Designing a minibinder against the immunity protein Imm1

The target was the immunity protein Imm1 from Actinokineospora, or possibly one domain of it, and the binder was a 65-residue miniprotein.

Target sequence: MDVVAEVRALNSAGVDVPWLWEFTRTRQSSPNDEQPILTAGVNNSVGVLEWRQGQDVWVPASGANPDWTDYAAAGLHPYAVRPHTEVPVDAVYAAIMEFITTGDRPAGIEWRGGISIFD

Starting binder: SLYILFRLPLPEDSDGKGGIVEVIYDIDKNTIEVSWVPERDDAEVEAAIKELLEEAERSKEIFSR

The two are predicted to dock like this:
């Protein structure tokens, strides 16, 4: 299965509602688990990226949206993304590909950390 | 394996208990399961499970073929 190809196909048909997913390489989760989670979403020409590991949050250093922005988990459930998470959609596709391959935070963009999950 | 997480926080029940429900889709095995349920027994928990299973099924339809 080519996950990136399916995400690209979905977005290339045009999305009316921005769609995102929370990807992980680990199965077990708890509130303080150290599992890495890549949140990746698409909204036509842009999309979102967020990296969460434990209680630490990382966003793209050059993320464009100035305020919380509405996306939808799996196209159905409202999910607001943080300020400064929107990037060009090609960066989203590349990040998903890298995460699938490595399990690590994608290096193709610069990240800004120091954000608490409680902010 | 590669997974997708689906999570919903619950409103507080009559005792002030919150909680979160989690469902997980294993993309490699093409399986969906409820991975976390808080210790409460009310309609909000059941509704959250149903909603998350529907969301997971939509992702499964996208990524399974």
């Amino acid at each position: 299965m080519d996950v990136v190809a399916e995400v690209r196909a979905l977005n290339s048909a045009g999305v009316d509602v921005p769609w995102l997913w929370e990807f992980t390489r680990t199965r077990q989760s708890s509130p303080n688990d150290e599992q890495p989670i890549l949140t990746a979403g698409v909204n036509n020409s842009v999309g979102v990226l967020e990296w969460r590991q434990g209680q630490d949050v990382w966003v793209p250093a050059s993320g464009a949206n100035p305020d919380w922005t509405d996306y939808a988990a799996a196209g159905l459930h409202p999910y607001a993304v943080r300020p400064h998470t929107e990037v060009p959609v090609d960066a989203v596709y590349a990040a998903i590909m890298e995460f699938i391959t490595t399990g690590d935070r994608p290096a193709g963009i610069e990240w800004r950390g120091g954000i608490s999950i409680f902010d | 394996s590669l997974y997708i997480l689906f999570r919903l926080p619950l409103p507080e029940d009559s005792d002030g208990k919150g909680g979160i429900v989690e469902v997980i889709y294993d993309i490699d095995k093409n399986t969906i399961e409820v991975s976390w349920v808080p210790e409460r027994d009310d309609a909000e928990v059941e509704a959250a499970i149903k909603e998350l299973l529907e969301e997971a099924e939509r992702s499964k339809e996208i990524f399974s073929r």

The site centred on a target strand running through Trp19, Trp21, Glu22, Phe23 and Thr24 into a loop bearing Arg25 and Arg27. Around it lay helical residues, including Val3, Glu6, Val7, Phe99 and Ile100, and a patch from Ala73 to His77. The binder's first strand paired with the target strand through backbone hydrogen bonds, while its helix reached from the target's His77 across to Val3.

All structures and binding changes here came from a computational model judging predicted interfaces, and none was measured. Each variant was built on the current lead, initially the starting binder, and compared with it. Mutations always refer to the binder.

The first variant, Phe63→Val, left predicted affinity about the same. In the binder's helix, phenylalanine had rested against the target's Val3, Glu6, Val7 and Trp21, whereas valine only grazed Met1, Val3 and Glu6. Binder Ile62 gained contact with target Leu10, which may have offset the loss of the ring.

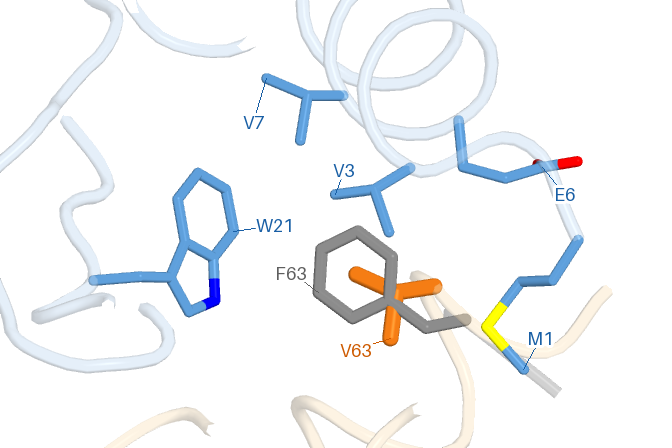
Phe63→Val, with the old side chain in gray, the new one in orange, and target Met1, Val3, Glu6, Val7 and Trp21 in blue. Each close-up shows one of several predicted models, with close polar atoms joined by dashes; the description keeps to bonds found in a majority of the models.

Arg58→Ile was predicted to be harmless. This helix position kept its contact with target Leu76 and added Trp19. The arginine's charge therefore seemed dispensable, but the extra nonpolar contact brought no advantage, and the lead stayed as it was.

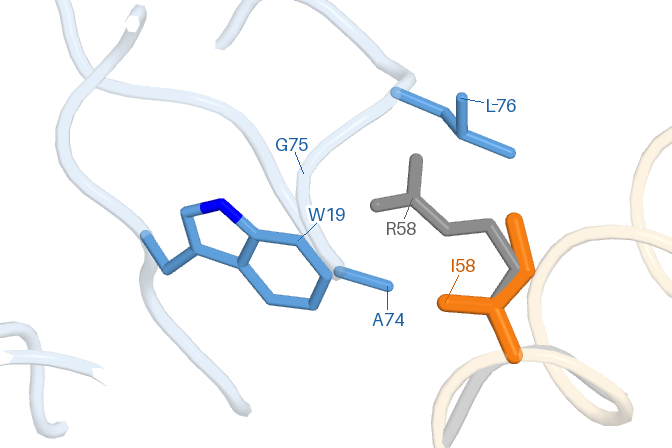
Arg58→Ile beside target Trp19, Ala74, Gly75 and Leu76.

With Ile4→Tyr, predicted affinity fell sharply. Both side chains, projecting from the binder's first strand, lay against target Trp21 and Phe23, so the contacts alone did not explain the drop. A large ring with a polar hydroxyl may have fitted poorly in a space that suited a compact hydrocarbon.

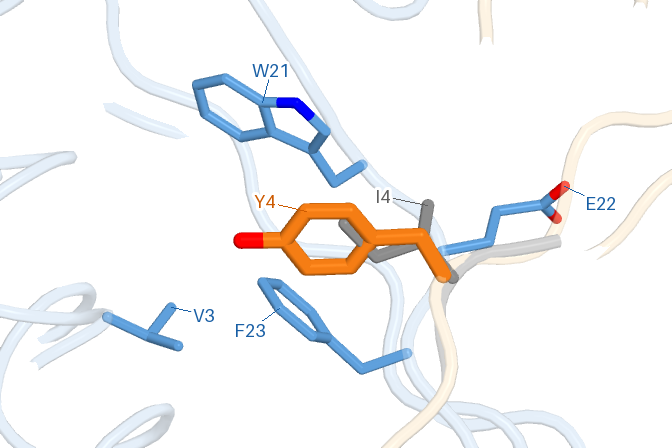
Ile4→Tyr among target Val3, Trp21, Glu22 and Phe23.

Glu22→Phe, in the binder's second strand, ranked level with the current lead. The glutamate had no consistent partner, while phenylalanine reached target Gln28, Ser30 and Pro31. Other binder residues also gained contacts on that stretch, but binder Leu5 lost target Thr24 and Ile37, so gains and losses may have cancelled.

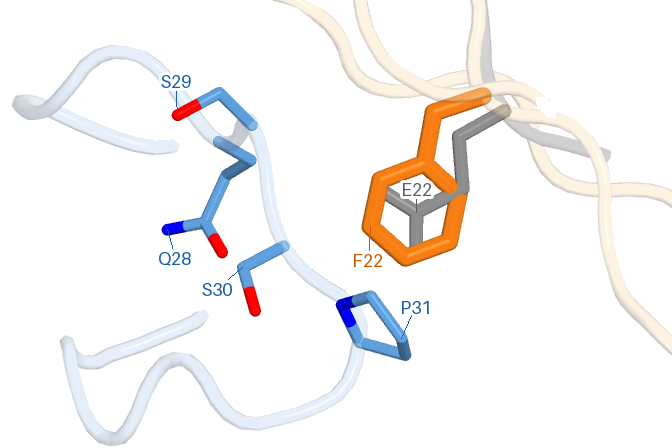
Binder Glu22→Phe near target Gln28, Ser29, Ser30 and Pro31.

Ile4→Phe made the design less likely to bind, by the model. The ring still met target Trp21 and Phe23, but the hydrogen bond from binder Ser59 to Trp21 disappeared. Since phenylalanine lacks tyrosine's hydroxyl, the pair of results suggested that ring bulk was costly here and that the hydroxyl added to the cost.

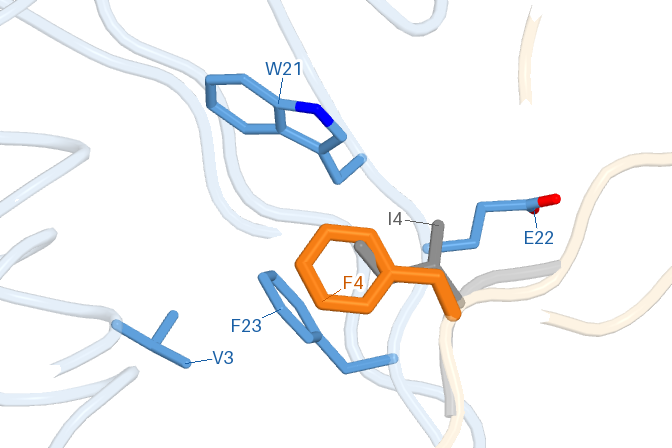
Ile4→Phe with target Val3, Trp21, Glu22 and Phe23.

The predicted effect of Ser1→Glu was neutral. The binder's first residue hydrogen-bonded to target Arg25 through its backbone both before and after, and such a bond can survive a change of side chain. A new contact between binder Trp36 and target Pro31 brought no evident benefit.

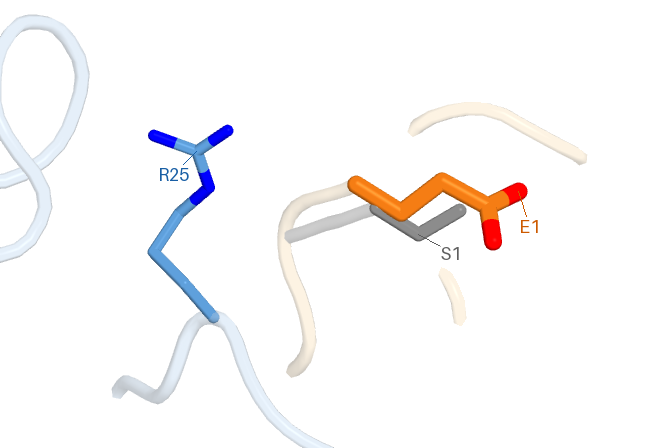
Ser1→Glu next to target Arg25.

Tyr3→Trp made no appreciable difference to the ranking. Either residue held the first strand's backbone pairing with target Thr24 and lay along Thr24 through Arg27. This surface apparently accepted aromatic rings of different sizes.

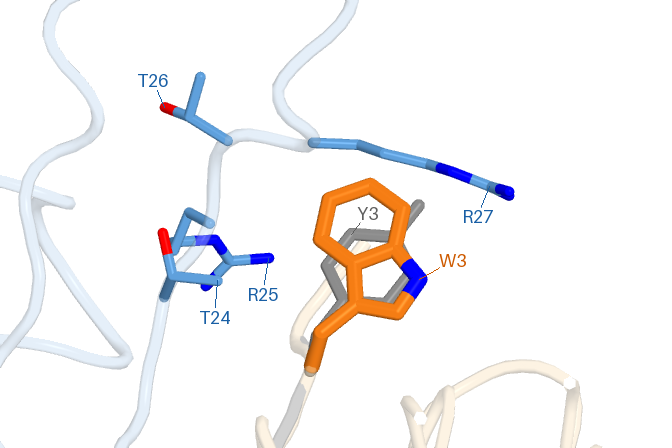
Tyr3→Trp along target Thr24, Arg25, Thr26 and Arg27.

Arg58→Met, Ile62→Glu and Phe63→Trp together lowered predicted affinity. Along the helix, Met58 kept target Leu76, Glu62 kept Trp19, and Trp63 extended the old ring's contacts to Met1 and Phe23. However, binder Glu51 and Ser59 lost their hydrogen bonds to target His77 and Trp21. Those losses, or placing a charge against Trp19, could have outweighed the broader packing, though no single mutation could be blamed.

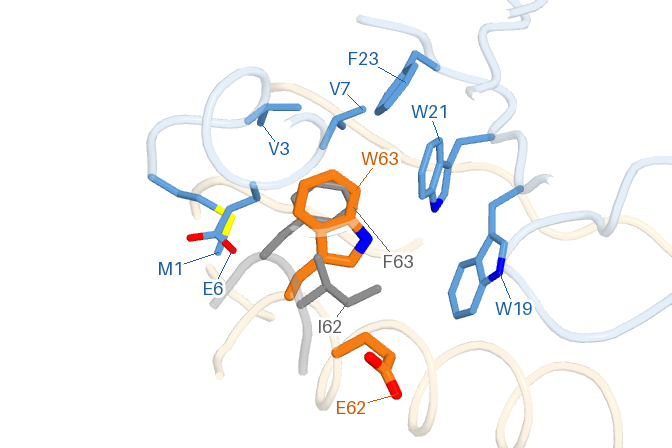
Phe63→Trp and Ile62→Glu with target residues including Val3, Glu6, Trp19, Trp21 and Phe23.

A variant combining Glu55→Tyr, Ser59→Leu and Phe63→Leu ranked lower. Tyr55 retained target Leu76 but gave up Ala74 and His77. Leu59 merely brushed target Trp21, where serine had made a hydrogen bond, and Leu63 met Met1 and Glu6 while losing Val3, Val7 and Trp21. Binder Glu51 also lost its bond to His77, so the helix seemed less well seated overall.

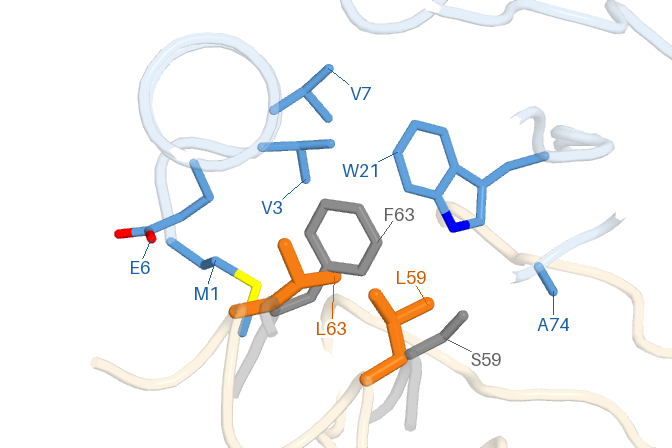
Phe63→Leu and Ser59→Leu with target Met1, Val3, Glu6, Val7, Trp21 and Ala74.

After Arg58→Phe, predicted affinity held steady. Like isoleucine before it, phenylalanine added target Trp19 to the existing Leu76 contact. Binder Ser59 lost its hydrogen bond to target Trp21, which cautioned against blaming earlier declines on that bond alone.

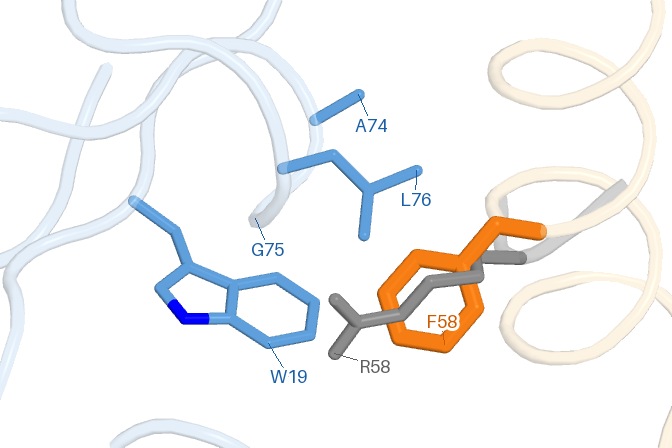
Arg58→Phe beside target Trp19, Ala74, Gly75 and Leu76.

The combination of Ile4→Leu, Ile27→His and Phe63→Tyr was predicted to be harmful. Each position kept its target partners: Trp21 and Phe23 for Leu4, Val3 for the loop residue His27, and Val3, Glu6, Val7 and Trp21 for Tyr63. Binder Glu51 lost its bond to target His77. Altered branching at position 4 or added polarity near Val3 might have mattered, but the contacts did not settle it.

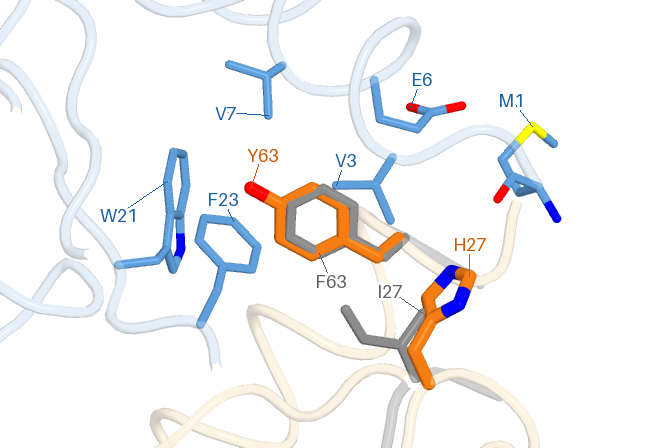
Phe63→Tyr and Ile27→His with target residues including Val3, Glu6, Val7 and Trp21.

Leu2→Asp, Ile4→Glu and Leu5→Asn had a negative predicted effect. Asp2 kept target Ile100 but exchanged Phe99 for a salt bridge with Arg25. Glu4 hydrogen-bonded to target Trp21 and lost Phe23. Asn5 preserved the backbone pairing with target Glu22, trading packing against Thr24 and Ile37 for a hydrogen bond to Thr24. Polar groups must shed water to enter an interface, and the new bonds probably did not repay that cost and the lost nonpolar contact.

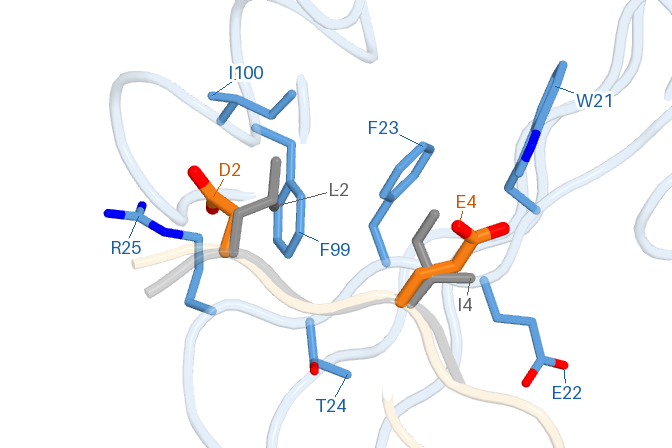
Leu2→Asp and Ile4→Glu with target residues including Trp21, Phe23, Arg25, Phe99 and Ile100.

Glu55→His left the design about as likely to bind, by the model. Histidine stayed against target Leu76 and His77 but lost Ala74, while binder Leu2 and Trp36 gained contacts elsewhere. A negative charge did not appear necessary at this helix position.

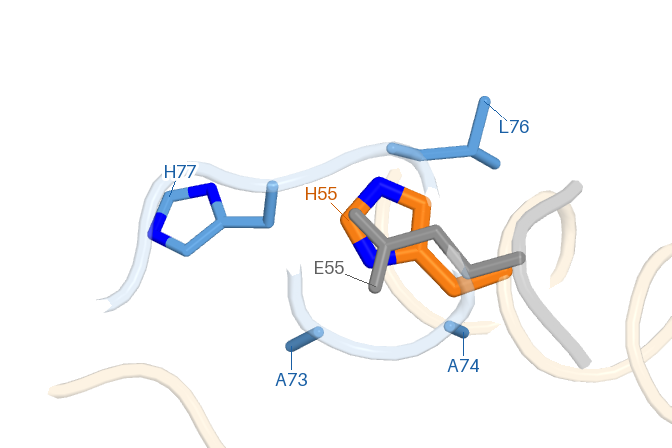
Glu55→His facing target Ala73, Ala74, Leu76 and His77.

Together, Leu2→Val, Arg58→Phe and Ile62→Leu were predicted to be harmless. Val2 kept target Ile100 and touched Arg25 in place of Phe99, and Phe58 again spanned Trp19 and Leu76. Leu62 left target Trp19 for glancing contacts with Glu6, Leu10 and Trp21. Keeping positions 2 and 62 nonpolar may have made these shifts tolerable.

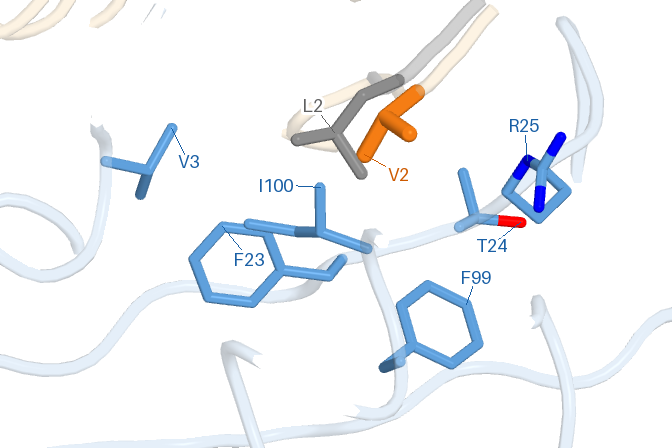
Leu2→Val with target residues including Val3, Phe23, Arg25, Phe99 and Ile100.

The variant carrying Glu22→Ser, Glu51→Tyr and Ser59→Val ranked alongside the current lead, which was still the starting binder. Ser22 came lightly against target Gln28. Tyr51 replaced a hydrogen bond to target His77 with packing, and Val59 exchanged the bond to Trp21 for contact with Ala74. Both hydrogen bonds thus seemed replaceable, at least in this combination.

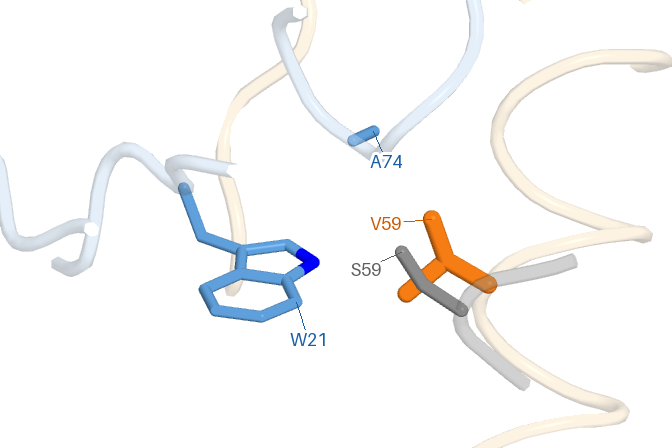
Ser59→Val near target Trp21 and Ala74.

With Tyr3→Phe, Leu5→Ser and Arg7→Leu, predicted affinity rose, and this variant became the current lead. Phe3 preserved the tyrosine's contacts, while Ser5 kept the backbone pairing with target Glu22 but released Thr24 and Ile37. Arg7 had formed a salt bridge with target Glu22 while sitting near the target's positively charged Arg52; leucine only skimmed Glu22 and Gln28. Elsewhere, binder Phe6 gained target Trp21, and binder Glu51 lost its bond to His77. Relief of charge repulsion or the new aromatic contact could have helped, but none of these mutations was tested alone.

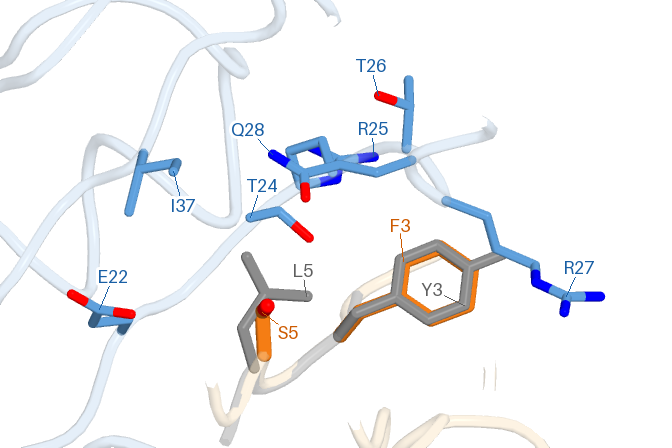
Tyr3→Phe and Leu5→Ser with target Glu22, Thr24 through Gln28, and Ile37.

Leu2→Glu ranked far below this new lead. Leucine had nestled against target Val3 and Ile100, and glutamate retained only Ile100. Binder Ser1 also lost its backbone bond to target Arg25, Phe3 its packing against Thr24, and Phe6 its contact with Trp21. A charge in this nonpolar spot seemed to unsettle the neighbouring strand, and leucine was retained.

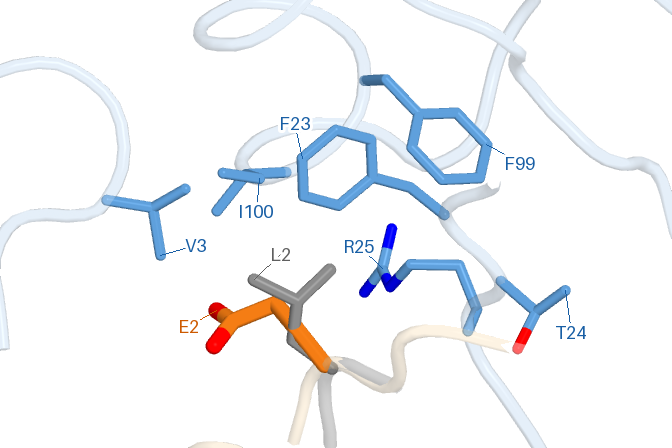
Leu2→Glu with target residues including Val3, Phe23, Arg25, Phe99 and Ile100.

Glu55→Met was predicted to be helpful and was carried forward. In the current lead, glutamate had touched target Ala73, Ala74, Leu76 and His77 and hydrogen-bonded to His77. Methionine covered the same residues without that bond, while binder Glu51 regained its own bond to His77. Binder Leu8 and Leu2 also picked up target His77 and Phe23, respectively. A flexible, nonpolar chain plausibly suited this patch better than a carboxylate, or than the histidine and tyrosine rings that had covered less of it in the starting background.

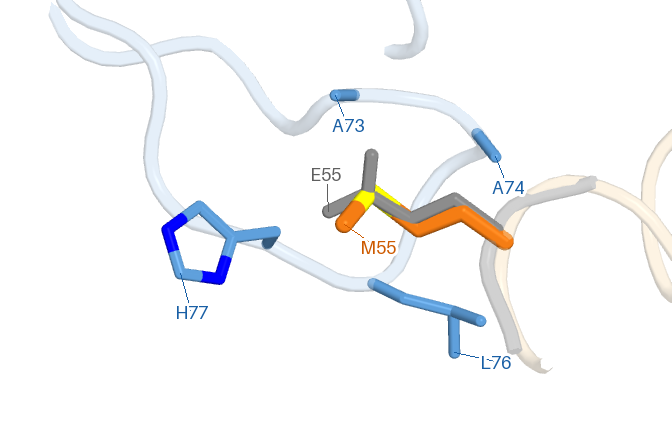
Glu55→Met facing target Ala73, Ala74, Leu76 and His77.

That variant was the best overall. It carried Tyr3→Phe, Leu5→Ser, Arg7→Leu and Glu55→Met, ranked far higher than the starting binder, and had a confidently predicted interface.

Final binder: SLFISFLLPLPEDSDGKGGIVEVIYDIDKNTIEVSWVPERDDAEVEAAIKELLEMAERSKEIFSR

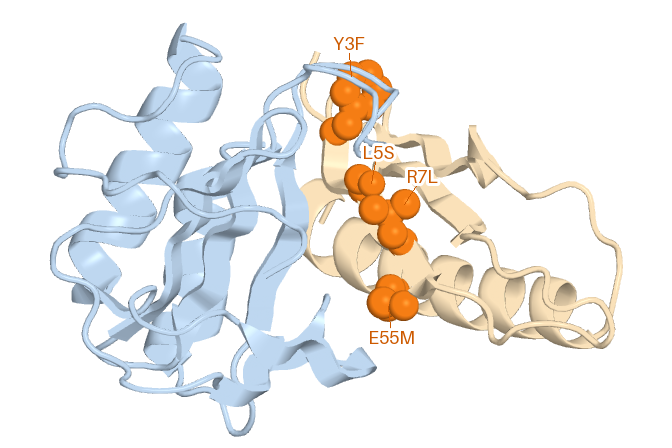
The final complex, with the target in pale blue, the binder in pale orange, and side chains that differ from the start as orange spheres.

Against this target, the predictions favored a binder strand whose positions 3 and 5 paired with the backbone of target Thr24 and Glu22, supported by well-fitted nonpolar side chains. Isoleucine was preferred at binder position 4, against target Trp21 and Phe23. Position 2 suited an aliphatic residue near target Ile100, and position 3 accepted each aromatic ring tried. Phe3, Ser5 and Leu7 were favored as a set, which removed a positive charge from beside target Arg52.

On the binder's helix, the predictions favored methionine at position 55, over the target's Ala73 to His77 patch. Position 58 was permissive, and Phe63 covered the target's Val3 and Val7, although valine was tolerated there. The clearest things to avoid were aromatic rings at position 4 and a negative charge at position 2. Extra contacts or hydrogen bonds alone did not reliably raise predicted affinity.